Student: The target is 2-aminomuconate deaminase from Mycobacteriaceae.

Target sequence: MTISYSSPEVGYLDQTAFKKLGFTQNVWAGDTLYLSGIAPFTGGDPEFVVEGIGSMKEQAAFILDILLKLLEAEGLTYSNLVALTVYVTSSEEFFGVAPLLVEAFGDRAPTQTLVGVSELAHPEQRIEITAIAVRG

Starting binder: VRVYIYYDPDSIITIYIIDVDGYRIIIYVIEDEDGNIKIVIQVYKEKPSGSYKKVDKTVIYIPN

Here is the predicted structure of the unmutated complex.
Amino acid sequence: MTISYSSPEVGYLDQTAFKKLGFTQNVWAGDTLYLSGIAPFTGGDPEFVVEGIGSMKEQAAFILDILLKLLEAEGLTYSNLVALTVYVTSSEEFFGVAPLLVEAFGDRAPTQTLVGVSELAHPEQRIEITAIAVRG
Amino acid sequence: VRVYIYYDPDSIITIYIIDVDGYRIIIYVIEDEDGNIKIVIQVYKEKPSGSYKKVDKTVIYIPN
Repeated sequence: MTISYSSPEVGYLDQTAFKKLGFTQNVWAGDTLYLSGIAPFTGGDPEFVVEGIGSMKEQAAFILDILLKLLEAEGLTYSNLVALTVYVTSSEEFFGVAPLLVEAFGDRAPTQTLVGVSELAHPEQRIEITAIAVRG
Repeated sequence: VRVYIYYDPDSIITIYIIDVDGYRIIIYVIEDEDGNIKIVIQVYKEKPSGSYKKVDKTVIYIPN
């Protein structure tokens, strides 16, 4: 089984942020792609710019856009997704976000787990999404 | 004023969040291991929707 690592430049975090914080954005294990959790940020060397401050929906739209670009960098699209875990600071606010996921995934929606948490990596962050995809 | 303190591998980062008249100002005070300070001021303006859009950034360097 081959394991490969990349953090594609897609207008997300600065490349130095991945190295400094010690994680990889995209990791293949054979035909399975594991993606680090995507936050509504740019920058990260060391300060972040938070996208969509005040709106979980805008933050989710940014995250979905970055997710698609990360998949496309691997020759994949949303239809290769098999699992999502969605971390939110308010499950109630997430109900307004769910239509974005329906629009993005249509009839080929991955599995989904929603988890409410007390805080995320930045005080203005309301949502983070991690994903697993498969080749093919 | 909300204040948060974070540590990354080579810095202490303090975040100040200030709401003033439809603006949200986020100030990062970043102190490195040598005592040099970088201050990043980001200004966000409230939109009619209630979310915020970044409208300005200022960076100040204070060497030790």

Tutor: All the structures and binding effects we discuss are computed predictions, not experimental measurements.

Student: Should the variant with phenylalanine in place of the binder's Tyr4 be considered a downgrade from the starting design?

Tutor: No, it is predicted to be essentially a lateral move. Either ring, on the first strand, rests against the target's Pro123, so the hydroxyl seems dispensable. The starting design remains the incumbent, our best so far.

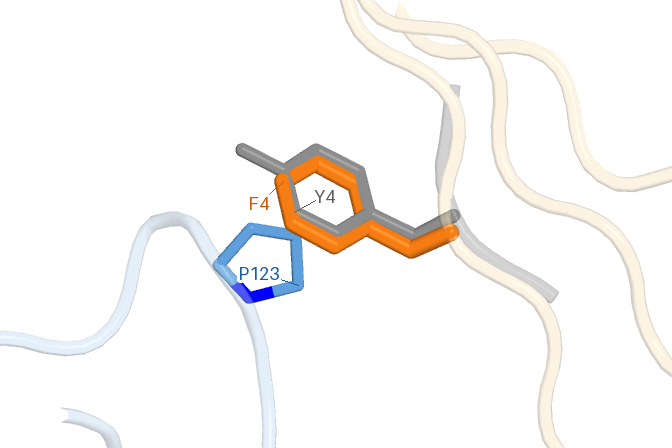
Phenylalanine in place of Tyr4 near target Pro123, with the old side chain gray, the new one orange and the target blue. These views use one predicted model apiece and draw its polar contacts as dashes; the text counts only contacts that most of the models share.

Student: Does histidine in place of Ser51 improve binding?

Tutor: No, predicted binding is worse. On the fifth strand, serine hydrogen-bonds to the target's Glu58. Histidine keeps that bond and adds one to target Ser55, but binder Lys47 loses its salt bridge to Glu58. The larger side chain may cost its neighbour more than it contributes.

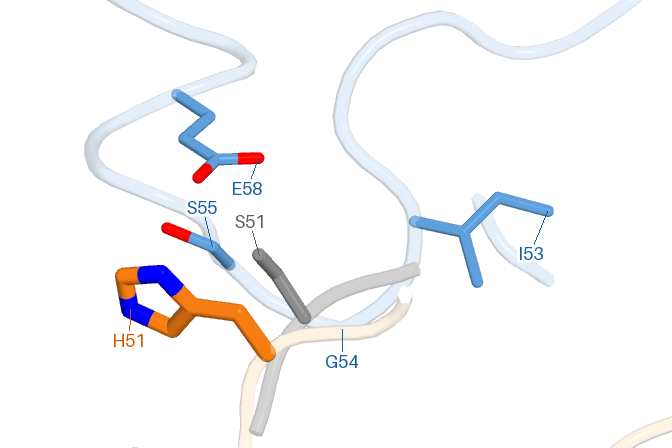
Histidine in place of Ser51, near target Ser55 and Glu58.

Student: Take glycine in place of Arg2 together with isoleucine in place of Pro9. Which binds more tightly, this variant or the incumbent?

Tutor: Neither; they are predicted to be equivalent. The first strand gives up Arg2's salt bridge to target Glu124, and the loop isoleucine only grazes target Lys20, which proline lay against. New contacts elsewhere, such as binder Arg24 against target Ile53, may compensate. Neither mutation is kept.

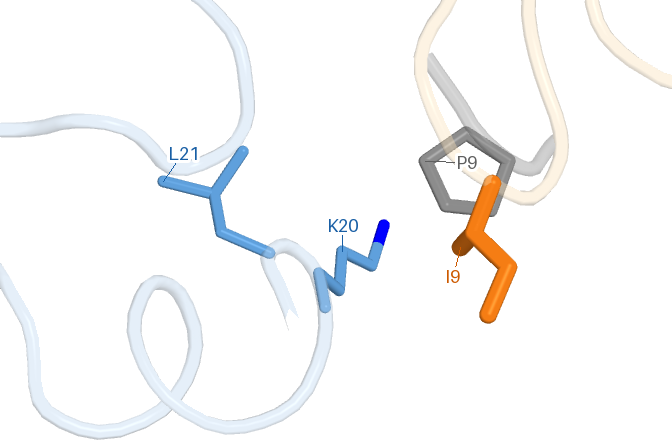
Isoleucine in place of Pro9, near target Lys20 and Leu21.

Student: Is glutamine in place of Ser51 a downgrade?

Tutor: Yes, a predicted downgrade. Like histidine, it keeps the hydrogen bond to target Glu58 and leans on target Ser55, while binder Lys47 again loses its salt bridge. That suggests hydrogen bonding is not enough here, and that small size matters too.

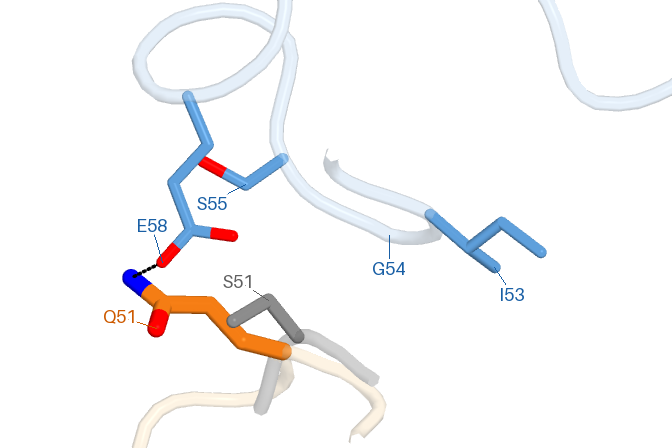
Glutamine in place of Ser51, near target Ser55 and Glu58.

Student: Does arginine in place of Tyr28 make the binder bind better?

Tutor: No, it is expected to bind worse. From the third strand, tyrosine lies against the target's Glu47 and hydrogen-bonds to its His122 and Phe48 backbone. Arginine trades all that for a salt bridge with Glu47, and binder Ile13 and Ile30 come away from target Pro46. A charge pair apparently cannot replace a ring that both packs and positions a hydroxyl.

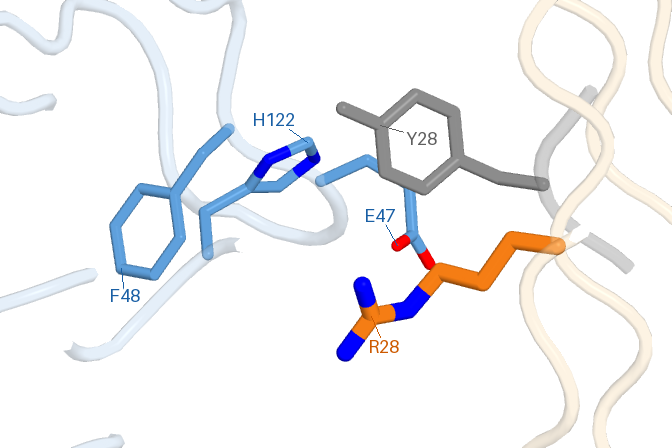
Arginine in place of Tyr28, near target Glu47, Phe48 and His122.

Student: Which binds more tightly, the incumbent or the variant with asparagine in place of Ile17?

Tutor: Neither, as modelled, so isoleucine stays. It sits on the second strand against target Pro123 and Glu124. Asparagine, similar in size, still touches the proline and hydrogen-bonds to the glutamate. That gain may be offset by the salt bridges that binder Arg2 and Asp10 lose.

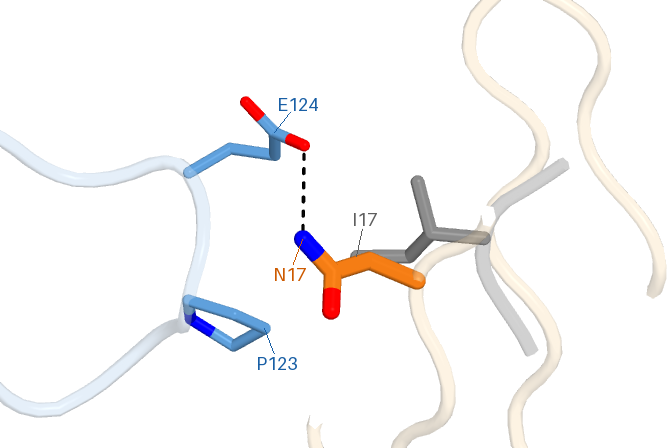
Asparagine in place of Ile17, near target Pro123 and Glu124.

Student: Should leucine in place of Lys54 count as a downgrade?

Tutor: No, it is a predicted upgrade and becomes the incumbent. Lysine on the fifth strand hardly meets the target's Val49, whereas leucine settles against it, and covering that nonpolar side chain plausibly explains the gain. Binder Tyr44 also gains a hydrogen bond to the backbone of target Val50.

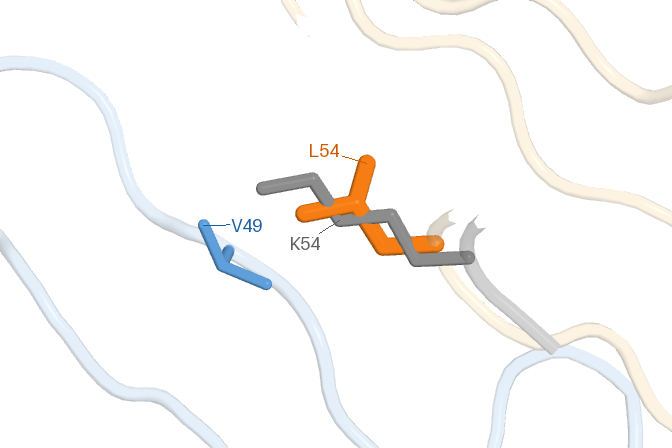
Leucine in place of Lys54, near target Val49.

Student: Does phenylalanine in place of that Leu54 improve binding?

Tutor: No, predicted binding stays about the same. The ring contacts target Val49 as leucine does, and its extra bulk finds no new partner. Leucine stays.

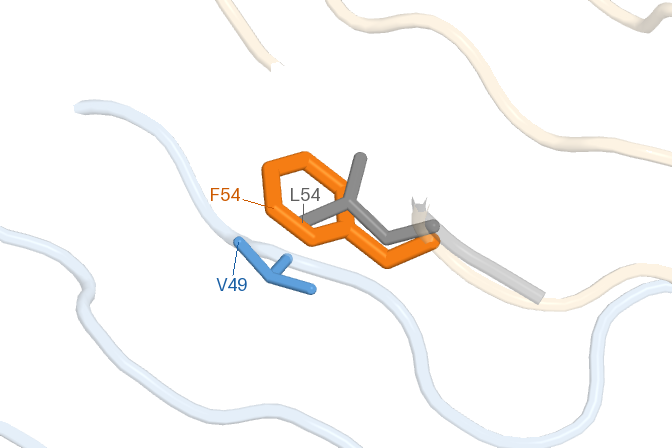
Phenylalanine in place of Leu54, near target Val49.

Student: Compare methionine in place of Val1 with the incumbent. Which binds more tightly?

Tutor: Neither; the predictions look equivalent. At this end of the binder, neither residue makes lasting contact with the target, and valine is retained.

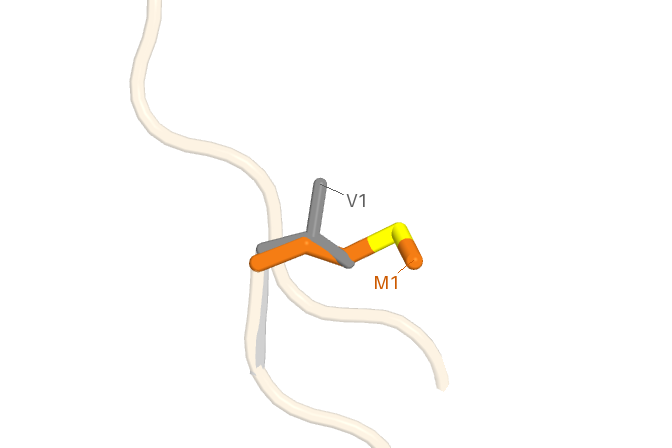
Methionine in place of Val1, with no target residue close enough to show.

Student: Is the variant with glutamate in place of Asp8 and valine in place of Leu54 a downgrade?

Tutor: No, a predicted upgrade, and both mutations carry forward. On the first strand, aspartate only brushed target Lys20 and Pro46, and glutamate has no stable partner. Valine keeps the contact with target Val49, now joined by binder Tyr44, though binder Lys38 loses its salt bridge to target Glu47. Valine's preference for strands may help, but the contacts give no clear explanation, and neither mutation can be credited alone.

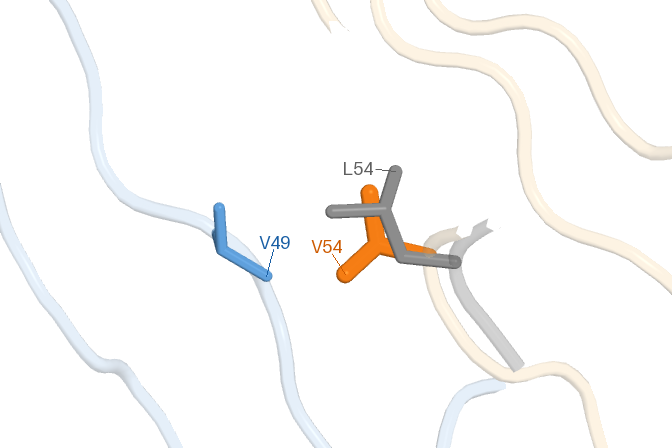
Valine in place of Leu54, near target Val49.

Student: Does methionine in place of Arg2 strengthen binding?

Tutor: No, computed binding is about the same, so arginine stays. Its salt bridge to target Glu124 again disappears without evident cost, perhaps because binder Arg24 also pairs with that glutamate.

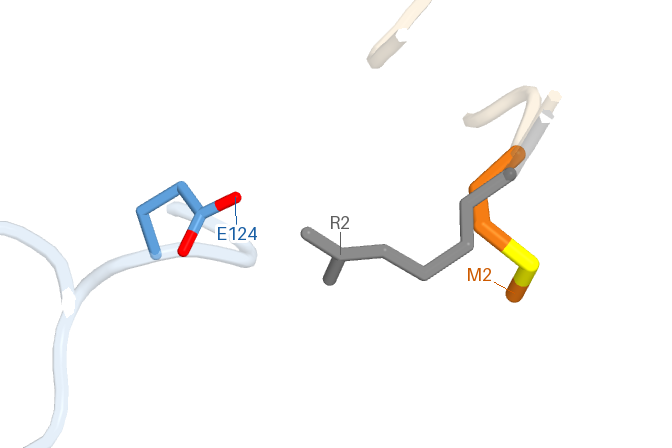
Methionine in place of Arg2, near target Glu124.

Student: With lysine in place of Tyr28 and asparagine in place of Ser51, does the variant or the incumbent bind more tightly?

Tutor: The incumbent, by a wide predicted margin. The variant cannot be placed on the target with confidence, so its contacts are unknown. It replaces both the tyrosine that engages target Glu47 and His122 and the serine that bonds to target Glu58. Both positions already look sensitive, but we cannot divide the blame.

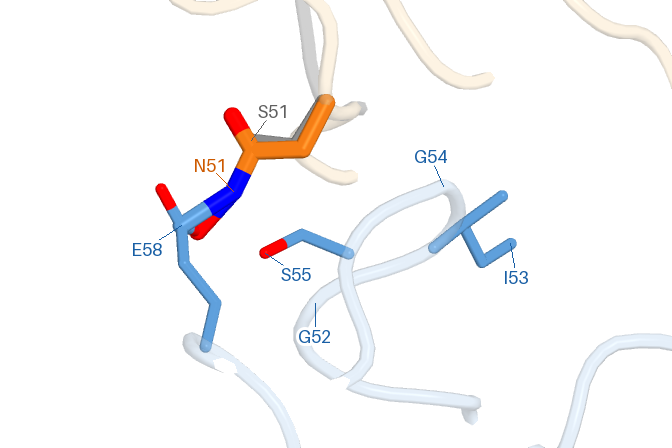
Asparagine in place of Ser51, near target Ile53, Ser55 and Glu58.

Student: Would tyrosine in place of Ile17 be a downgrade?

Tutor: Yes, a large predicted downgrade. Tyrosine keeps isoleucine's contacts with target Pro123 and Glu124, and adds packing and a hydrogen bond with target His122, so the contacts do not explain the loss. Since asparagine is tolerated, the ring may simply be too big to fit without strain.

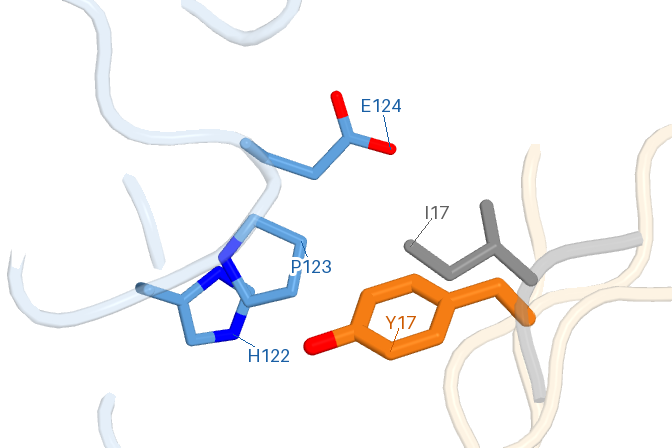
Tyrosine in place of Ile17, near target His122, Pro123 and Glu124.

Student: Does binding improve with tyrosine in place of Arg24 and histidine in place of Tyr28?

Tutor: No, it is predicted to worsen. Both sit on the third strand. Position 24 still touches target Ile53 but loses the charge that paired with target Glu124. Histidine keeps the contact with target Glu47 and the hydrogen bond to target His122, yet no longer packs against the latter. Either loss could matter.

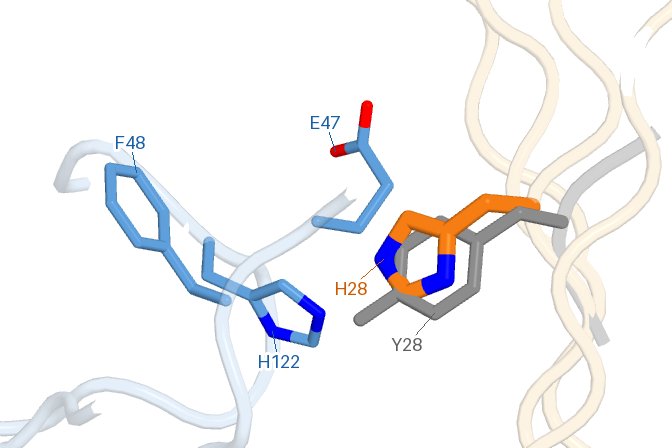
Histidine in place of Tyr28, near target Glu47, Phe48 and His122.

Student: Which holds the target more tightly, the variant with phenylalanine in place of Gln42 or the incumbent?

Tutor: Neither is predicted to have the edge. On the fourth strand, glutamine hydrogen-bonds to the backbone of target Phe48, while phenylalanine lies across target Glu47, Phe48 and Val49. This looks like an even exchange of a polar bond for packing, and glutamine stays.

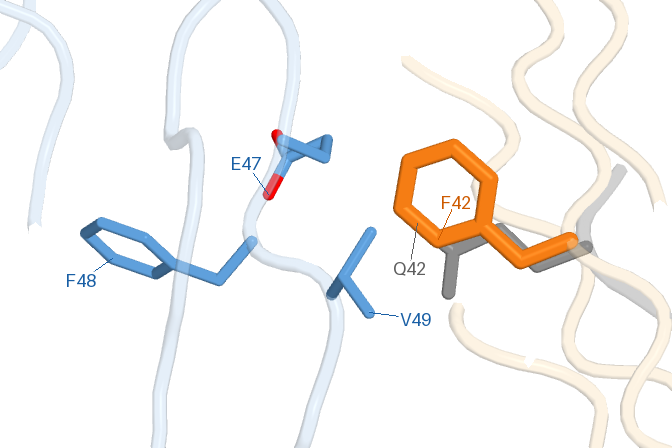
Phenylalanine in place of Gln42, near target Glu47, Phe48 and Val49.

Student: Should lysine in place of Ser51 be considered a downgrade?

Tutor: Yes, and the predicted drop is large. Lysine forms its own salt bridge with target Glu58, but binder Lys47 and Ser49 both lose hold of that residue. The backbone hydrogen bond between binder Tyr52 and target Ile53 goes too. Even with a complementary charge, a long side chain seems to disrupt the arrangement that serine allows.

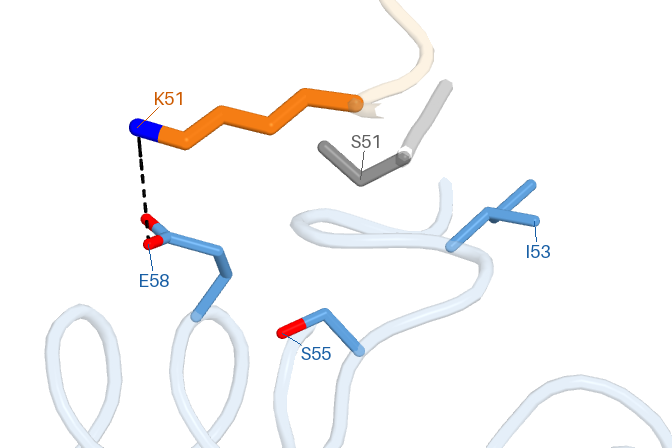
Lysine in place of Ser51, near target Ile53, Ser55 and Glu58.

Student: Does arginine in place of Ser11 improve binding?

Tutor: Yes, predicted binding goes up, making this the incumbent. Serine on the second strand has no lasting target contact, whereas arginine forms a salt bridge with target Asp45 and lies along Pro46. Binder Ile13 regains that proline, and binder Asp10 pairs with target Lys20. Arginine also comes near the positive charge of Lys20, but the gains appear to outweigh any repulsion.

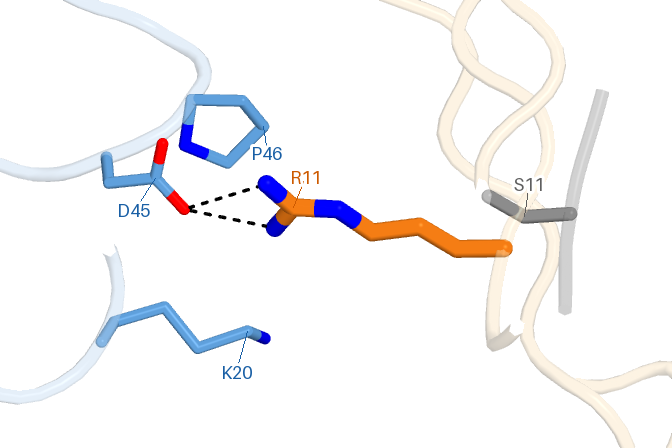
Arginine in place of Ser11, near target Lys20, Asp45 and Pro46.

Student: Compare the incumbent with a variant carrying asparagine in place of Arg11 and phenylalanine in place of Ile15. Which binds more tightly?

Tutor: The incumbent is predicted to, by far. Asparagine loses target Asp45 and Pro46 and only skims target Lys20, whose salt bridge with binder Asp10 also goes. On the same strand, phenylalanine presses against target His122 and Pro123, which isoleucine scarcely reached. Losing arginine probably hurts, and the ring may crowd the target, but the two effects cannot be separated.

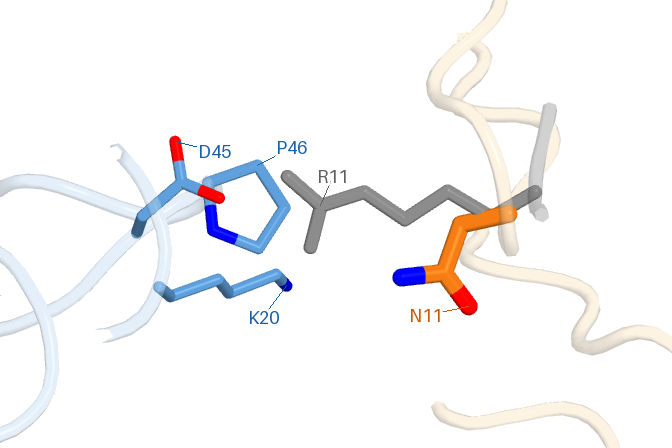
Asparagine in place of Arg11, near target Lys20, Asp45 and Pro46.

Student: Which design is best overall?

Tutor: The one with glutamate in place of Asp8, arginine in place of Ser11 and valine in place of Lys54. Its predicted binding is far better than the starting design's, and its interface is modelled with confidence.

Final binder: VRVYIYYEPDRIITIYIIDVDGYRIIIYVIEDEDGNIKIVIQVYKEKPSGSYKVVDKTVIYIPN

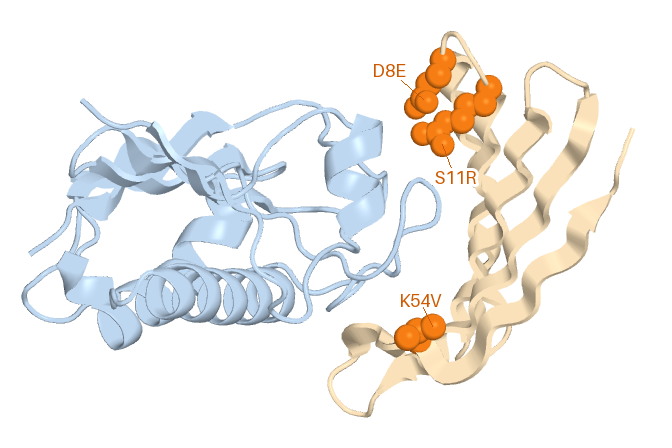
The whole final complex, with the target pale blue, the binder pale orange and the side chains that differ from the start as orange spheres.

Student: What does this target want from a binder?

Tutor: The predictions favor tyrosine at binder position 28, spanning target Glu47, Phe48 and His122, and a small serine at 51, which shares target Glu58 with binder Lys47 and Ser49. They favor a nonpolar side chain at 54 against target Val49, where valine is large enough, and arginine at 11 to reach target Asp45 and Pro46. Arginine at 24, paired with target Glu124, may also be worth keeping, though its effect is never isolated.

Binder positions 1, 2, 4 and 42 tolerate the replacements tried, and 17 accepts isoleucine or asparagine. The predictions disfavor larger residues at 51, a flexible positive side chain instead of the ring at 28, and a bulky aromatic at 17, possibly also at 15. Judge any new contact by what happens around it, because an added hydrogen bond or salt bridge can come with weaker predicted binding when neighbours lose theirs.